The target is an MxaD family protein from Pseudomonadales.

Target sequence: MEEVTVRQTFPHAAAKVWQITGDFGGLKNWLPGVVSCTVQGEGARDQGGNALRVVQLLDGSVARESLESFDATRMHYVYAIKEAKGFSPEQQFSASFQVSPLAPDGCEVIWIARFSVPGDLSQEKIDKARQRVVQMYQFFLGHLATVL

Starting binder sequence: SEDEAIDIRIVMAVEFLFPDMPPEDKEELKKILFEAKDKYREKYKGLSRKERIRKLSEELFEIQQEFYKERQ

A model of the two together, with the target as the first chain:
């Protein structure tokens, strides 16, 4: 099981950043390349819910992501990719997204991806897969900075 | 610099928004977006930084969408 962590600080209050990023169906407001994002169902899976965000992307593909846990007090949620171009079900890709206040001001976003790779995948290909996720999250958080 | 940040964003957008696009098409799209950036930089020169980024993002989004449609 591979795990990748990306962190980025923002000169904004955590609550402001969470207002934008903590809206599970609000990806169009801050994530680049989103044509539309709608939520089917409601509530996090770990609390008996079935919320699924359906994301239409610039390349014509559709991603489907389930809400696994949601904690507004911690400004933290977990999602899993159920369907997306370039992601196979065997990867069991999931991620946590957290906004944390920083003293004396500002906040830090902490985005952690977890996924499996094929057992026969070379270390070079594993490292490339990890770096691709790092670069993707850095790109997304760079775009978030432009909308705040 | 602002130009360097925009260039990096164009490269990353092509790589992450169109992961299965053939490499030659990715390079062609990057060239088109770089040329469009130069055109629209002058068009939006008098706007605030935030407004320039927003307007440019809208123009580049449309170019990317049309490019993809043409190659389906």
């Amino acid at each position: 099981m591979e795990e990748v962590t990306v962190r980025q600080t923002f000169p904004h209050a955590a609550a402001k950043v969470w207002q934008i990023t903590g809206d599970f169906g609000g990806l169009k407001n801050w994530l680049p390349g989103v044509v539309s994002c709608t939520v089917q169902g409601e509530g996090a899976r770990d609390q008996g819910g079935n919320a699924l965000r359906v994301v239409q992307l610039l390349d014509g593909s559709v991603a489907r992501e389930s809400l696994e846990s949601f904690d507004a007090t911690r400004m933290h949620y977990v999602y899993a990719i159920k369907e997306a171009k370039g992601f196979s079900p065997e990867q069991q890709f999931s991620a946590s997204f957290q906004v944390s206040p920083l003293a004396p001001d500002g906040c830090e976003v902490i985005w952690i991806a977890r996924f499996s790779v094929p057992g026969d995948l070379s270390q070079e290909k594993i490292d490339k897969a990890r770096q691709r996720v790092v670069q993707m999250y850095q790109f997304f958080l760079g775009h978030l900075a432009t909308v705040l | 610099s602002e130009d360097e940040a925009i260039d990096i964003r164009i490269v990353m957008a092509v790589e992450f928004l169109f992961p299965d696009m053939p490499p030659e098409d990715k390079e062609e799209l990057k060239k088109i977006l770089f040329e469009a950036k130069d055109k629209y930089r002058e068009k939006y020169k008098g706007l605030s930084r935030k407004e320039r980024i927003r307007k440019l993002s809208e123009e580049l989004f449309e170019i990317q969408q049309e490019f993809y449609k043409e190659r389906q």

All structures and effects here come from comparing computer predictions, not from measurements.

## Variant 1

Binder A13 touches target F139, binder F16 touches target R132, Q135, M136 and F139, and binder Y68 hydrogen-bonds to target D59's backbone. With A to I at position 13, F to Y at position 16 and Y to F at position 68, does predicted binding go down?

Result: Yes, it drops, and the starting design remains the running best. The complex cannot be modelled reliably, and no single mutation can be blamed.

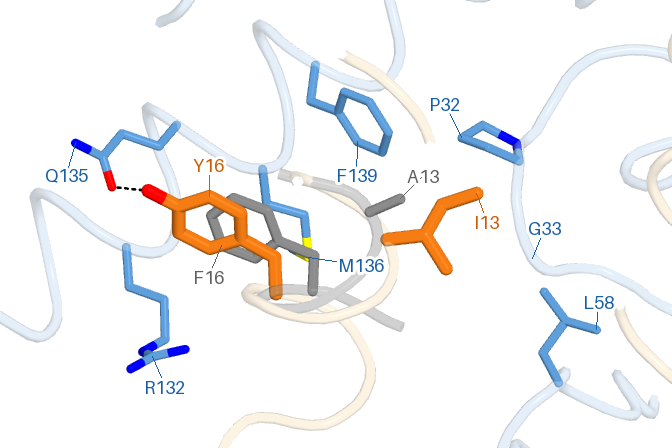
Mutations at positions 13 and 16 near target M136 and F139, with old side chains gray, new ones orange and target residues blue. Throughout, dashed lines are the polar contacts of just the one model drawn; a bond that most other predictions lack is treated as absent in the text.

## Variant 2

Binder S57 has no consistent target contact. Does S to F at position 57 reduce predicted binding?

Result: No, it increases it, and this becomes the running best. F57 also lacks a consistent contact, so contacts do not explain the gain.

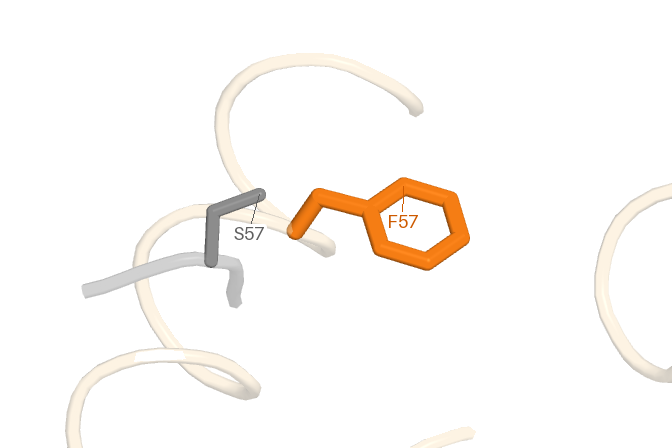
S to F at position 57, with no target residue close enough to draw.

## Variant 3

Binder R54 grazes target T146. Is R to Q at position 54 a predicted upgrade over the running best?

Result: No, it's a sideways move and is not kept. Q54 only brushes target T146 and V147, suggesting a peripheral position.

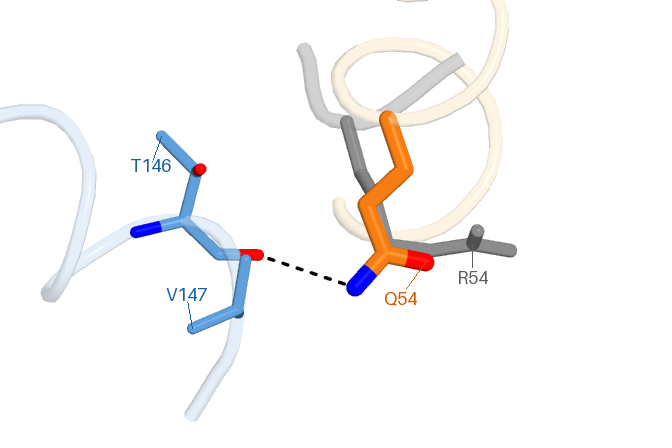
R to Q at position 54, beside target T146 and V147.

## Variant 4

Binder F61 rests against target P32. With F to H at position 61, does modelled binding go down?

Result: Yes, it drops, and the mutation is discarded. No reliable placement emerges. The more polar histidine may suit proline's nonpolar ring less well.

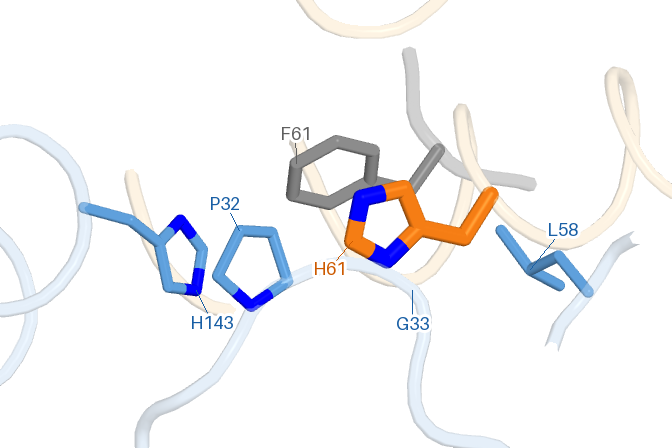
F to H at position 61, near target P32, L58 and H143.

## Variant 5

Binder L17, in the first helix, contacts target P32, G33 and F139. Does L to P at position 17 reduce predicted binding?

Result: Yes, sharply, so leucine stays. The binder's placement becomes uncertain. Proline probably distorts the helix and sacrifices leucine's nonpolar reach.

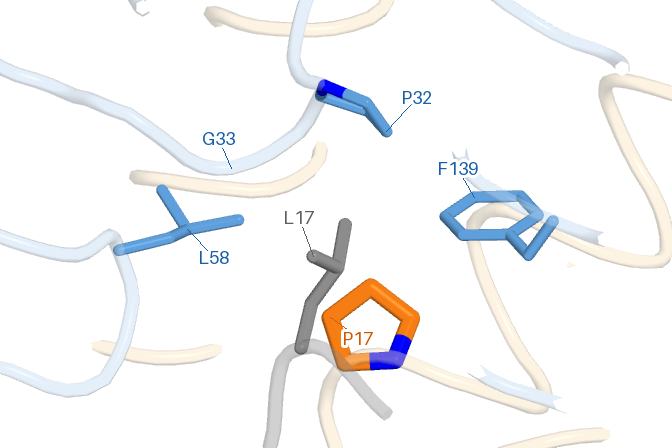
L to P at position 17, near target P32, G33 and F139.

## Variant 6

Binder M12 touches target F139, binder F16 spans target R132, Q135, M136 and F139, and binder Q72 has no regular contact. Are M to Q at position 12, F to I at position 16 and Q to N at position 72 together a predicted upgrade?

Result: Yes, and all three enter the running best. Q12 still meets target F139, I16 keeps the old contacts except R132, and N72 stays clear. Isoleucine may fit the target helix better, but this variant cannot separate the mutations.

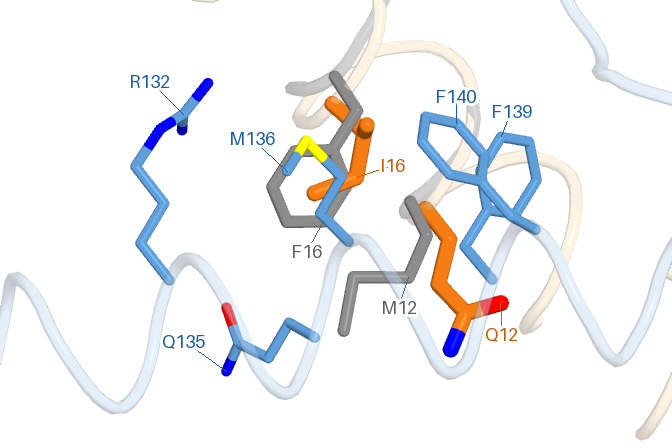
Mutations at positions 12 and 16, beside target Q135, M136 and F139.

## Variant 7

Binder Q65 lies against target L58. With Q to K at position 65, does predicted binding go down?

Result: No, it holds steady, and glutamine stays. K65 also touches target L58, probably because either side chain can offer its carbon stem.

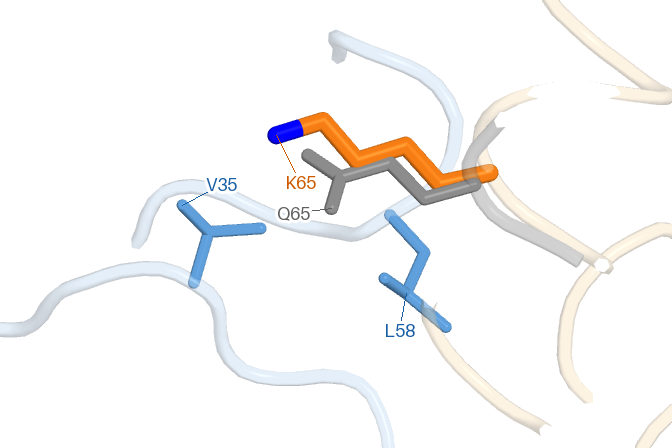
Q to K at position 65, near target V35 and L58.

## Variant 8

Binder A13 sits against target F139. Does A to M at position 13 reduce modelled binding?

Result: Yes, it reduces it, and alanine stays. M13 still touches target F139, but binder I16 loses target Q135. The extra bulk may push the helices apart.

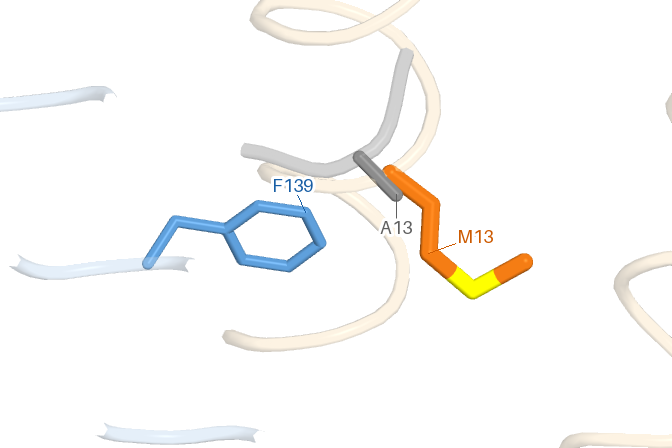
A to M at position 13, against target F139.

## Variant 9

Binder F18, in a loop, contacts target L58 and D59. Is F to L at position 18 a predicted upgrade?

Result: Yes, it becomes the running best. L18 keeps both partners, though binder I16 loses target Q135 and binder Y68 loses its hydrogen bond to target D59. The smaller nonpolar side chain may fit this loop more comfortably.

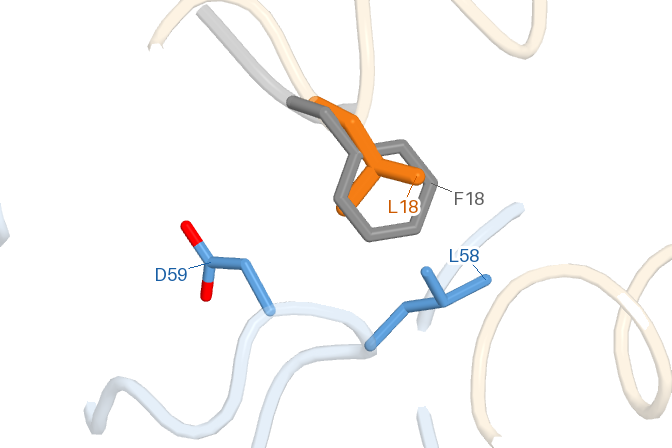
F to L at position 18, beside target L58 and D59.

## Variant 10

Binder L17 contacts target P32, G33, L58 and F139, while binder F61 contacts target P32 and H143. With L to I at position 17 and F to A at position 61, does predicted binding go down?

Result: Yes, steeply, and neither is kept. I17 retains leucine's partners, but A61 merely grazes target L58. Binder I16 and P19 gain target Q135 and R132 respectively, while binder Y68 loses a hydrogen bond to target K85. Removing the ring plausibly leaves a gap, though isoleucine may share the blame.

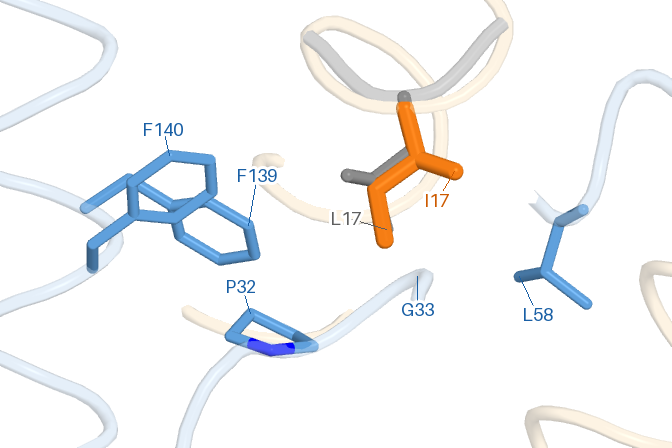
L to I at position 17, near target P32, G33, L58 and F139.

## Variant 11

Binder A13 still faces target F139. Does A to V at position 13 reduce predicted binding?

Result: Yes, greatly, so it is discarded. V13 keeps that contact, and binder Y68 regains its hydrogen bond to target D59, so contacts alone do not explain the loss. As with methionine, space is probably short, and branched valine also suits helices poorly.

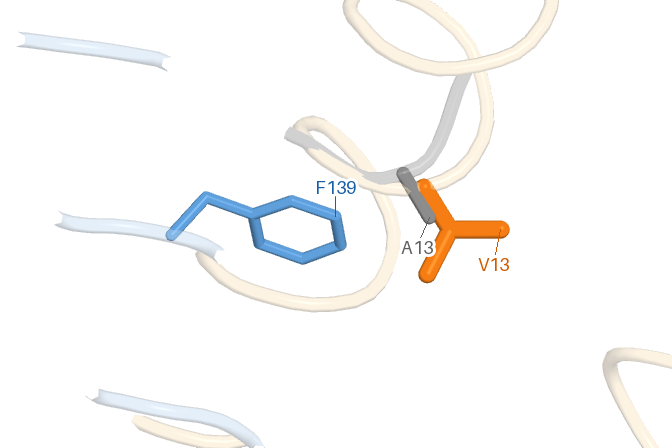
A to V at position 13, against target F139.

## Variant 12

Binder I16 touches target M136 and F139. Is I to F at position 16 a predicted upgrade?

Result: No, it's a downgrade, and isoleucine stays. F16 adds target R132 and Q135, while binder Y68 loses its hydrogen bond to target K85. This reversal suggests that isoleucine contributed to variant 6's gain, and that fit matters more than reach.

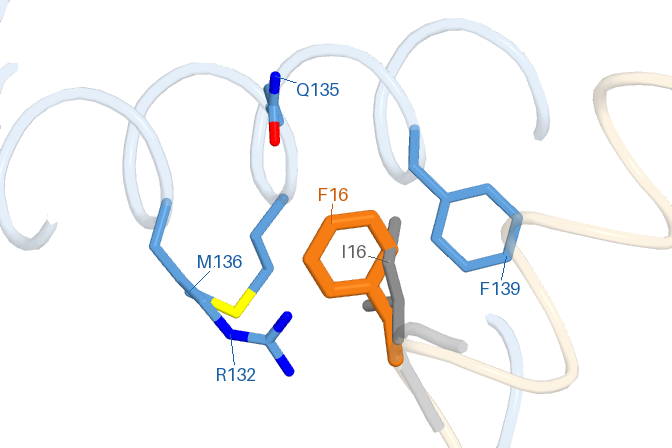
I to F at position 16, beside target R132, Q135, M136 and F139.

## Variant 13

Binder Q64 only brushes target L58. With Q to M at position 64, does modelled binding go down?

Result: No, it goes up, giving a new running best. M64 settles against target L58, and binder I16 regains target Q135. A flexible nonpolar side chain likely covers leucine better than an amide does.

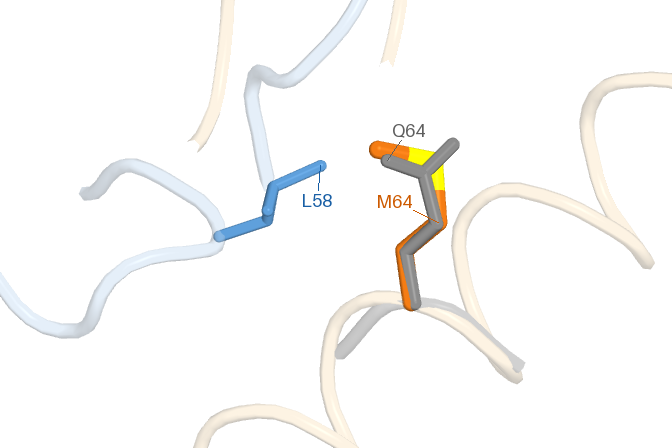
Q to M at position 64, beside target L58.

## Variant 14

Binder R9 touches target F139, while binder R52 has no consistent contact. Do R to M at position 9 and R to A at position 52 reduce predicted binding?

Result: No, they increase it, and both join the running best. M9 lies along target F139, G142, H143 and T146, A52 stays clear, and binder I16 loses target Q135. Uncharged methionine probably suits this surface, though neither mutation is tested alone.

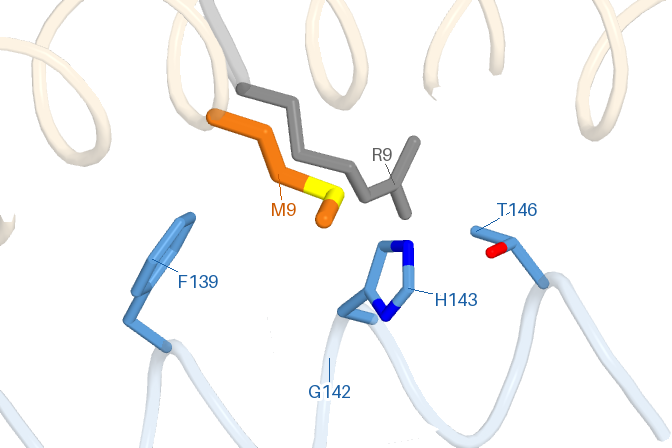
R to M at position 9, along target F139, G142, H143 and T146.

## Variant 15

Binder D20 forms a salt bridge with target K85, binder I53 touches target T146, and binder F57 now touches target H143. Are D to K at position 20, I to L at position 53 and F to N at position 57 together a predicted upgrade?

Result: No, they're a large downgrade and are discarded. K20 and L53 hold no lasting contact, and N57 only skims target H143 and T146. Binder M9 loses target G142 and H143, and binder K50 loses target L148, although binder Y68 regains its hydrogen bond to target D59. Charge repulsion and looser packing may both contribute.

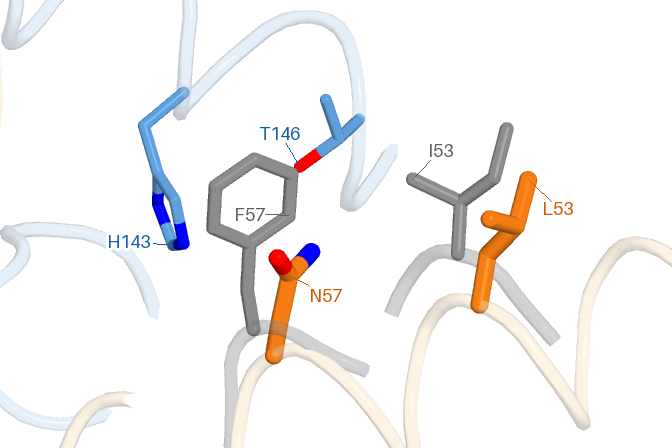
Mutations at positions 53 and 57, near target H143 and T146.

## Variant 16

Binder L17 contacts target P32, G33, L58 and F139, and binder D20 pairs with target K85. With L to W at position 17 and D to W at position 20, does predicted binding go down?

Result: Yes, heavily, and the running best stands. W17 hydrogen-bonds to target P32's backbone and gains target L57 and F140 but loses F139, while W20 merely brushes target D59. Neighboring contacts rearrange, with binder L18 losing target D59 and binder Q65 losing target L58. Crowding, the lost salt bridge or both may outweigh the new contacts.

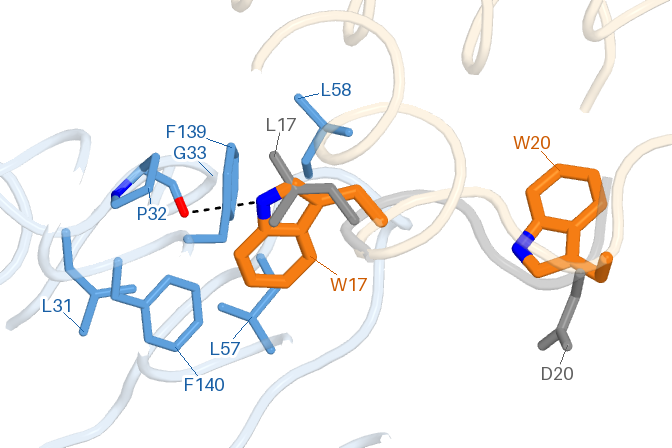
Tryptophans at positions 17 and 20, with target P32, L57, L58 and F140 among the residues drawn.

## What the target wants

The overall best is variant 14, confidently modelled and predicted to bind far better than the starting design.

Final sequence: SEDEAIDIMIVQAVEILLPDMPPEDKEELKKILFEAKDKYREKYKGLSRKEAIRKLFEELFEIMQEFYKERN

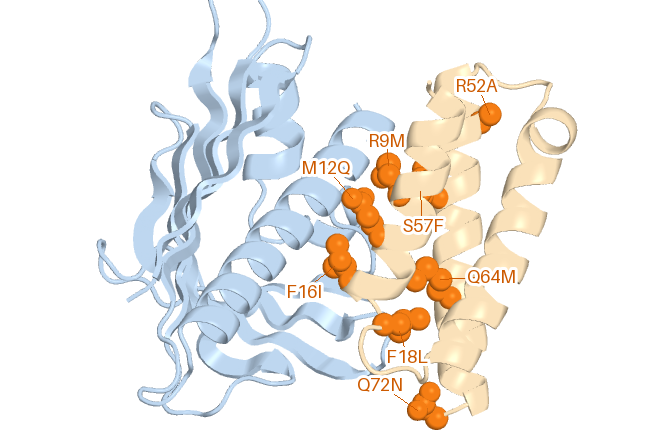
The final complex, with the target pale blue, the binder pale orange and changed side chains as orange spheres.

The predictions favor closely fitted, mostly nonpolar side chains. Along the target helix bearing F139, they favor methionine at binder position 9, tiny alanine at 13 and isoleucine over phenylalanine at 16. Around target P32 and L58, they favor leucine at binder positions 17 and 18, phenylalanine at 61 and methionine at 64.

Binder F57 against target H143, I53 against target T146 and acidic D20 opposite target K85 look worth keeping, although their removal is tested only alongside other mutations. Binder positions 54 and 65 tolerate the polar swaps tried.

The predictions argue against enlarging position 13, putting proline at 17, shrinking the side chain at 61 or making it polar, and adding bulk simply to reach more of the target.